The target was a STAS domain-containing protein from Planctomycetota, and the chain shown may be one domain of it.

Target sequence: MTNTSLPRIEKHGAVHVLRSSGPLRSETAVPLDELTSRTMTGNTPAVIVDLTDTPLIDGSGLEWLSELSERCCHRGGCVRLCNVNELCADILRITGVGARIESFTDLTRALGSFA

Starting design, a 67-residue minibinder: SNAELFRQFRRAARRARRKGYRRFPVIDTEEDEDGDWVLIVTFVPDPDDPDVADKEPETVRIRLLNN

The predicted pose of the binder on its target:
């Protein structure tokens, strides 16, 4: 039985792909943050947040994305997004977070951005 | 439909921008009685803009239908 509400991390080479199901809000961001903290221990973290199953993002989710991006940048890495739906894209644009975190159409393109 | 809700969100954002409210609204979520997500967007007057500093926050609630 697949639990679609739990966060998942997949490694694609040196890149960590994070995903969860449902809105990106405090209830999903906290477990995802704990998982990334335990899993990502190297220098220059390369992270993709895959928003395929994310219908919306609220202020807590935006804060988490921004903090994750800052932590990665401080270590020489970065965070990128993929599979962003129209509402999430609008939220990212109007809040300014999208200007700081680059988005890609799909996972393949986001992975290619680290090559 | 969700298309109309997206248009409602964008219209509210443009109106707040023309009024001089802060560019970045406060965004919250809740789940309603029917299990639909509700996006709660609050536009806050910019305290540094004397034209709007004494105005009230404006809140828009946008229900996202689960399909």
């Amino acid at each position: 039985m697949t639990n679609t509400s739990l966060p998942r991390i997949e490694k694609h080479g040196a890149v960590h792909v994070l995903r969860s199901s449902g809105p990106l809000r405090s209830e999903t961001a906290v477990p995802l943050d704990e998982l990334t903290s335990r899993t990502m221990t190297g220098n220059t973290p390369a992270v993709i947040v895959d928003l395929t199953d994310t219908p919306l993002i609220d202020g807590s989710g935006l804060e988490w994305l921004s903090e994750l991006s800052e932590r990665c940048c401080h270590r020489g890495g970065c965070v990128r997004l993929c599979n962003v739906n129209e509402l999430c894209a609008d939220i990212l644009r109007i809040t300014g977070v999208g200007a700081r975190i680059e988005s890609f159409t799909d996972l393949t393109r986001a992975l290619g951005s680290f090559a | 439909s969700n298309a109309e809700l997206f248009r409602q969100f964008r219209r509210a954002a443009r109106r707040a921008r023309r009024k001089g409210y802060r560019r970045f609204p406060v965004i919250d979520t809740e789940e309603d009685e029917d299990g639909d997500w509700v996006l709660i967007v609050t536009f806050v007057p910019d305290p540094d803009d004397p034209d709007v500093a004494d105005k009230e926050p404006e809140t828009v609630r946008i229900r996202l239908l689960n399909n």

The site on the target had two parts. A helical surface offered the hydrophobic Leu87, Ile91 and Ile94 beside the acidic Glu86 and Asp90, while loops presented Pro23, Arg25 and the stretch from Pro55 to Asp58, leading into Gly59. The starting binder met the helical surface mainly through its first helix and the loop residues Phe24 and Pro25, and met the target's loops with its three strands. All structures and binding changes described here were predicted by a computational model, not observed in experiments.

The first mutant had lysine in place of the binder's Arg23 and phenylalanine in place of Trp37. Against the target, this form was predicted to perform on a par with the parent sequence, meaning the best design so far, and neither mutation was kept. Lysine in the loop only grazed target Ile94, as arginine had. On the second strand, phenylalanine still lay against target Pro23 and Arg25 but lost tryptophan's contact with Leu56, suggesting that a smaller aromatic ring could do most of the job.

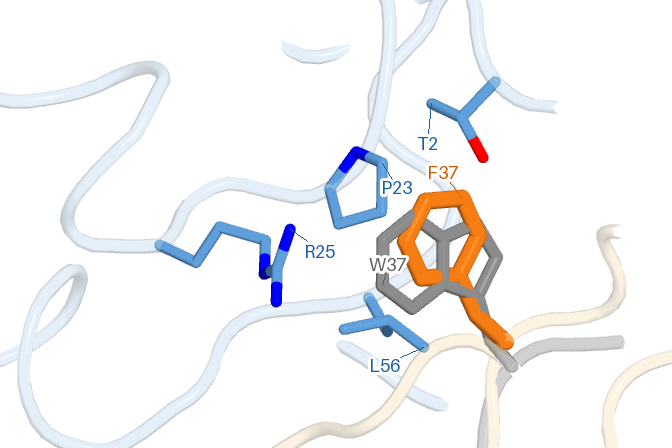
Phenylalanine in place of Trp37 near target Pro23, Arg25 and Leu56, with the old side chain gray, the new one orange and target residues blue. Each close-up shows one of several predicted models, with close polar atoms joined by dashes; a bond that most other predictions lack is treated as absent in the text.

The next mutant carried asparagine in place of Arg10 and glutamate in place of Ile27. According to the prediction, it bound worse than the parent sequence, and it was dropped. Arg10, on the first helix, had formed salt bridges with target Glu86 and Asp90. Ile27, on the first strand, had rested against target Asp58 and Ile91 and made a backbone-to-backbone hydrogen bond with Gly59. The mutant could not be placed reliably on the target. A carboxylate between an aspartate and a hydrophobic side chain was plausibly unfavorable, but the effects of the two mutations could not be separated.

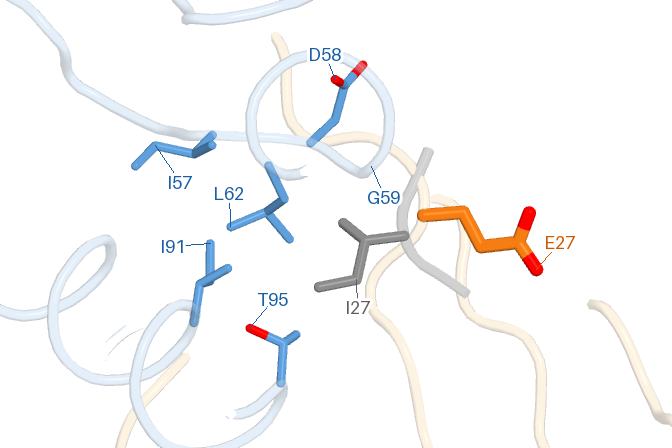
Glutamate in place of Ile27, laid onto the earlier design's pose, near target Asp58, Gly59 and Ile91.

Histidine in place of Ile27 was then tried alone. Predicted binding moved downward, and the parent sequence stood. Again the model gave no trustworthy arrangement of the complex, but this time position 27 alone was responsible. A flat, polar ring was probably a poor substitute for an aliphatic side chain against target Ile91.

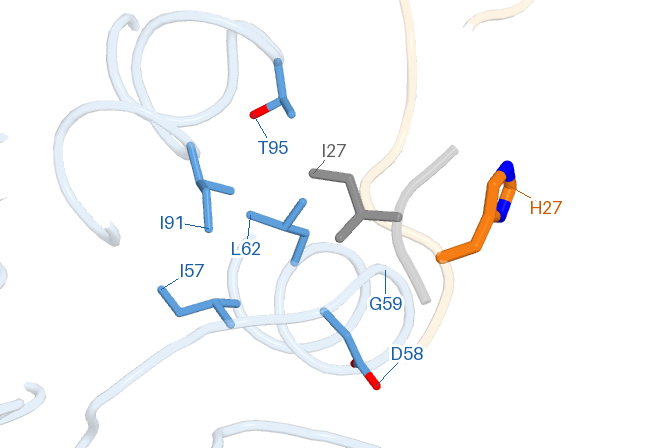
Histidine in place of Ile27, near target Asp58, Gly59 and Ile91.

With valine in place of Ala13 on the first helix, the mutant was expected to outperform the parent sequence, and the mutation was carried forward. Both residues touched target Ile94, but valine's two extra methyl groups may have covered that hydrophobic side chain more fully. Further along the helix, binder Leu5 also gained a contact with target Leu87.

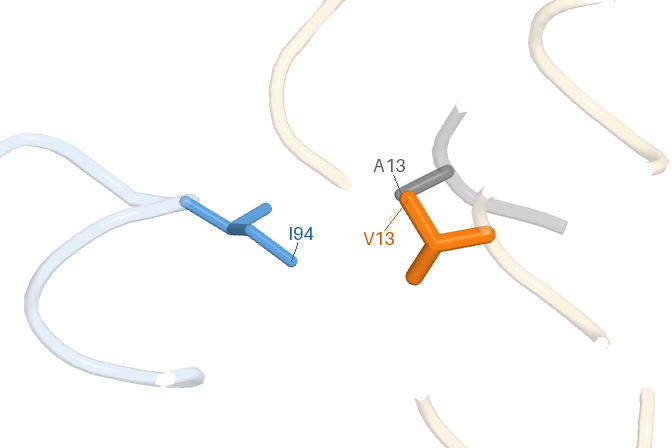
Valine in place of Ala13, beside target Ile94.

From what the model said, phenylalanine in place of Asp28 likely diminished binding relative to the new parent sequence, so aspartate stayed. This first-strand aspartate had sat close to the like charge of target Asp58, which phenylalanine only brushed. Removing a repulsion might have been expected to help, so the contacts did not explain the loss. Possibly a large hydrophobic ring was costly with so little to bury it against.

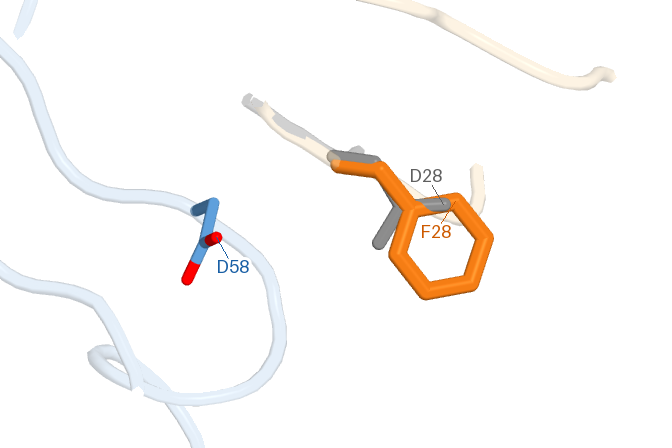
Phenylalanine in place of Asp28, beside target Asp58.

When the binder acquired leucine in place of Arg17, the complex was computed to be about as stable as before, and the parent sequence was retained. The arginine, on the first helix, had only just reached target Ile94, and leucine made no lasting contact. Added hydrophobicity apparently had no partner at this edge of the interface.

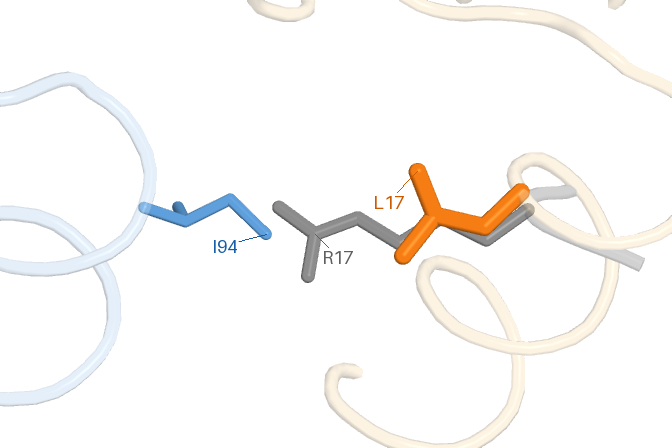
Leucine in place of Arg17, with target Ile94.

Proline in place of Phe24 came together with leucine in place of Ile27. Against the target, this form was predicted to perform far better than the parent sequence, and both mutations were carried forward. In the loop, phenylalanine had leaned on target Ile94 and Thr95, which proline scarcely reached. Leucine preserved the contacts with target Asp58 and Ile91 and the backbone bond to Gly59, while binder Thr29 gained a backbone hydrogen bond to target Asp58. Leucine branches further from the backbone than isoleucine and may have let the strand settle more closely, or proline may have stiffened the loop leading into it. Neither was tried alone, so the gain belonged to the pair.

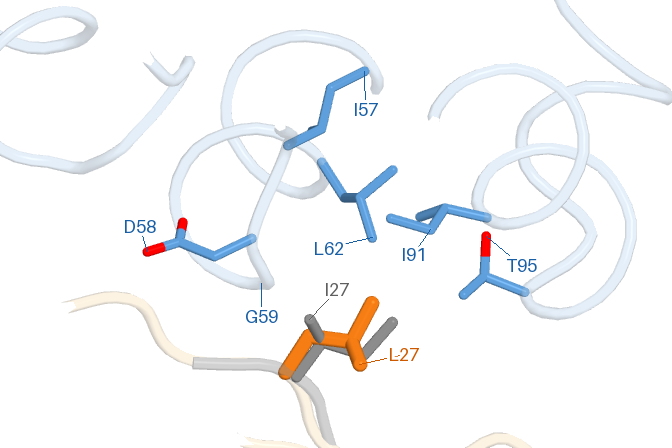
Leucine in place of Ile27, near target Asp58, Gly59 and Ile91.

Another mutant had aspartate in place of Val52. According to the prediction, it bound much as the parent sequence did, and it was not adopted. Neither side chain at this loop position held a contact with the target, which probably explained why exchanging a hydrophobic group for a charge mattered so little.

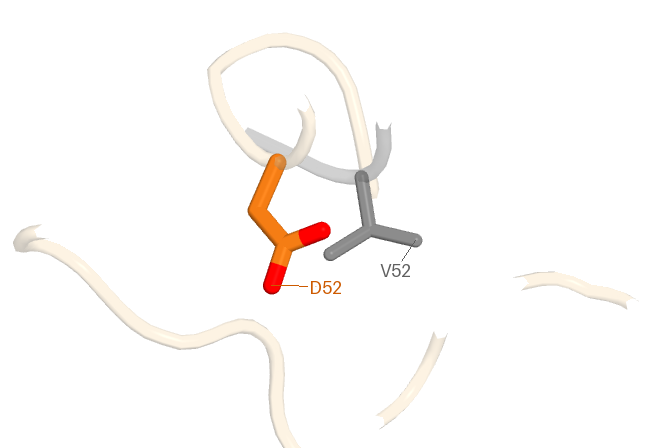
Aspartate in place of Val52, with no target residue close enough to be drawn.

Methionine in place of Phe9 was paired with asparagine in place of Asp28. The direction of predicted binding was downward from the parent sequence, and both were discarded. From the first helix, Phe9 had spanned target Leu87, Asp90, Ile91 and Ile94, whereas methionine held only Leu87 and Ile94. Position 28 made marginal contact with target Asp58 either way. Binder Leu5 lost target Leu87, although binder Glu31 and Leu64 picked up target Met1 and Leu56, respectively. The contacts suggested that a flexible chain covered the helical surface less well than a broad ring, though this mutant did not isolate that effect.

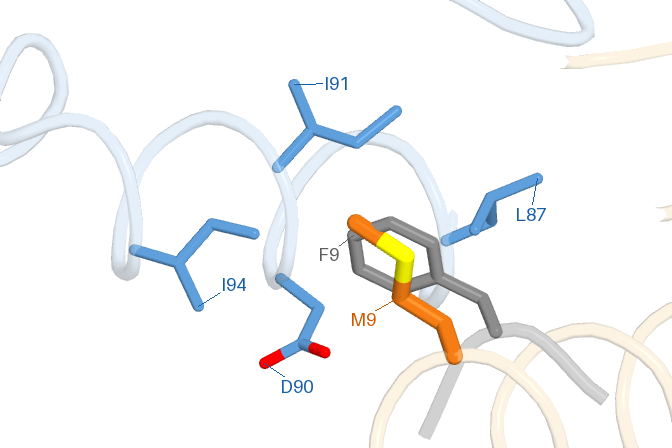
Methionine in place of Phe9, near target Leu87, Asp90, Ile91 and Ile94.

With alanine in place of Leu5, the mutant surpassed the parent sequence in modelled binding and became the new parent. The leucine, early in the first helix, had touched target Leu56 and Leu87, while alanine barely reached Leu87. Meanwhile, Leu64 on the binder's third strand gained a contact with target Leu56. The smaller residue may have made room for the strands to approach, more than repaying the packing it gave up.

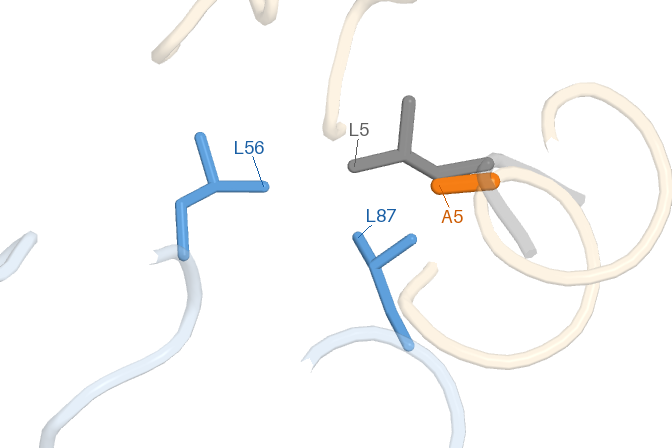
Alanine in place of Leu5, near target Leu56 and Leu87.

By the model's account, glutamine in place of Arg10 likely had little effect on binding, and the parent sequence was unchanged. By this stage the arginine no longer made the salt bridges seen in the starting design and merely skimmed target Asp90, as did glutamine. The positive charge therefore seemed dispensable in this background.

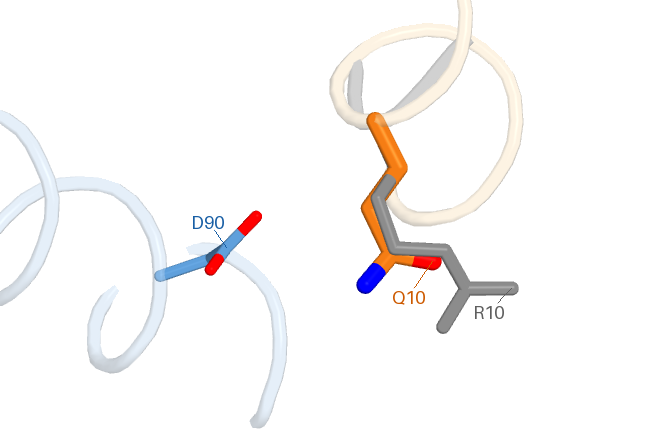
Glutamine in place of Arg10, beside target Asp90.

Given only asparagine in place of Asp28, the binder formed a complex predicted to be about as stable as that of the parent sequence, so the mutation was left out. The neutral amide removed the like charge near target Asp58 and hardly touched that residue, implying that the repulsion cost little. This also pointed to methionine at position 9 as the likelier cause of the earlier paired loss, although the parent had since changed.

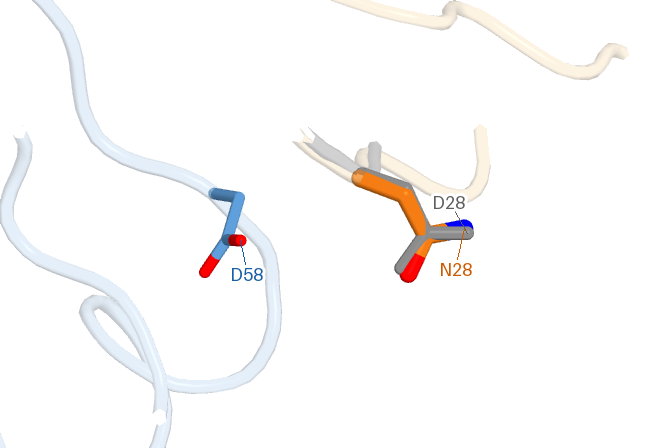
Asparagine in place of Asp28, beside target Asp58.

A further mutant combined phenylalanine in place of Thr29 with methionine in place of Leu64. Against the target, it was computed to perform far worse than the parent sequence, and it was rejected. Thr29, on the first strand, had made backbone and side-chain hydrogen bonds with target Arg25 and Asp58. Phenylalanine made none of them, although it pressed against target Pro23, Arg25, Leu56 and Asp58. Methionine kept leucine's contacts with target Pro55 and Leu56 and added Leu87. Elsewhere in the binder, Trp37 lost target Arg25, Leu39 shifted from target Leu56 to Leu87, and Val13 regained target Ile94. The bulky ring may have pried the strand from its hydrogen-bonding partners, but a contribution from methionine could not be excluded.

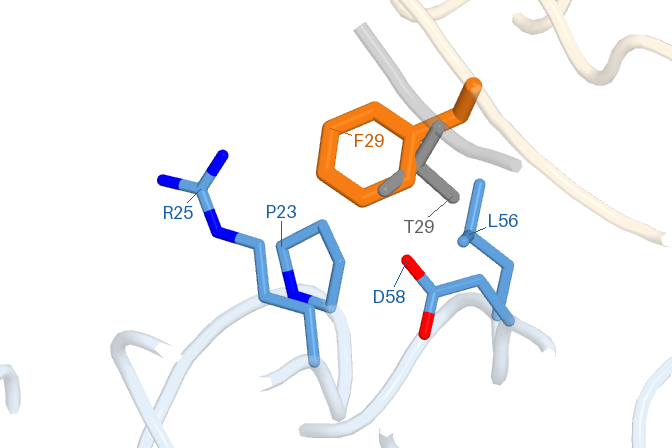
Phenylalanine in place of Thr29, near target Pro23, Arg25, Leu56 and Asp58.

The mutant with isoleucine in place of Leu64 bound, according to the prediction, about as well as the parent sequence, which was kept. Isoleucine let go of target Pro55 but stayed against Leu56, so an aliphatic contact with that leucine appeared sufficient here.

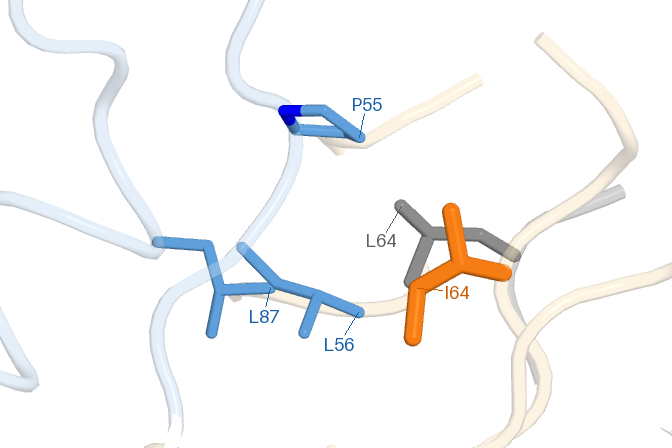
Isoleucine in place of Leu64, near target Pro55, Leu56 and Leu87.

For valine in place of Thr29, predicted binding showed no clear movement from the parent sequence, and threonine remained. Valine, similar in shape but lacking the hydroxyl, gave up the side-chain hydrogen bonds. It retained the backbone bonds to target Arg25 and Asp58 and nestled against both, as well as Pro23 and Leu56. Set beside the phenylalanine mutant, this suggested that compact size and intact backbone bonds mattered more than the hydroxyl.

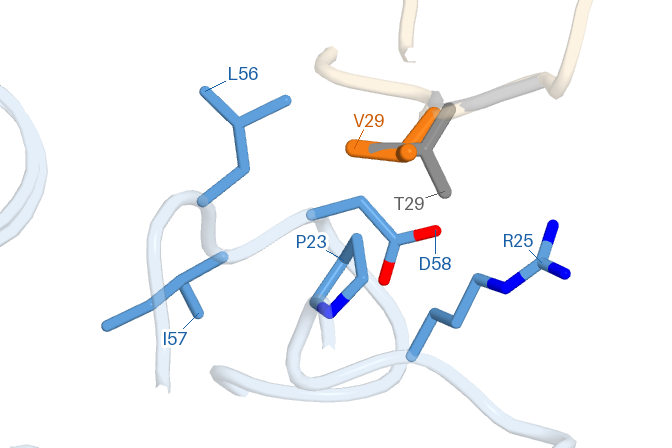
Valine in place of Thr29, near target Pro23, Arg25, Leu56 and Asp58.

With arginine in place of Asp28, the mutant was expected to roughly match the parent sequence, and it was not taken forward. Reversing the charge could in principle have created a salt bridge with target Asp58, but arginine made only glancing contact.

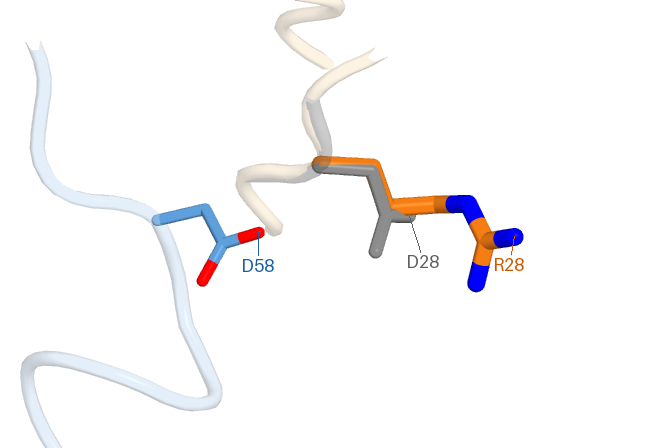
Arginine in place of Asp28, beside target Asp58.

The best design overall carried alanine in place of Leu5, valine in place of Ala13, proline in place of Phe24 and leucine in place of Ile27. It was predicted to bind far better than the starting design, and its interface was modelled with confidence.

Final sequence: SNAEAFRQFRRAVRRARRKGYRRPPVLDTEEDEDGDWVLIVTFVPDPDDPDVADKEPETVRIRLLNN

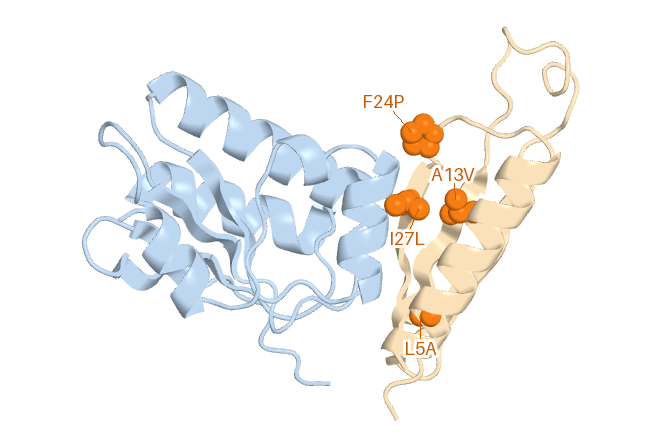
The whole final complex, with the target pale blue, the binder pale orange and the side chains that differ from the start as orange spheres.

Taken together, the predictions favored a binder that covered the target's helical surface with hydrophobic side chains and held a strand against target Arg25, Asp58 and Gly59 through backbone hydrogen bonds. On the helical side, that meant the binder's aromatic Phe6 and Phe9, supported by Pro25, although only Phe9 among these was varied. Alanine was preferred to leucine at position 5, and valine to alanine at 13. On the strands, the predictions favored an aliphatic residue at 27, best as leucine accompanied by proline at 24, and a compact threonine or valine at 29. An aromatic ring at 37 covered target Pro23 and Arg25, while Leu39 and either leucine or isoleucine at 64 met target Leu56.

Changing the charge at binder positions 10, 17, 28 or 52 brought no predicted gain. The predictions argued against histidine, and probably glutamate, at 27 and against phenylalanine at 28. On the less direct evidence of paired mutations, they also disfavored giving up the ring at 9 or crowding the backbone hydrogen bonds with a bulky side chain at 29.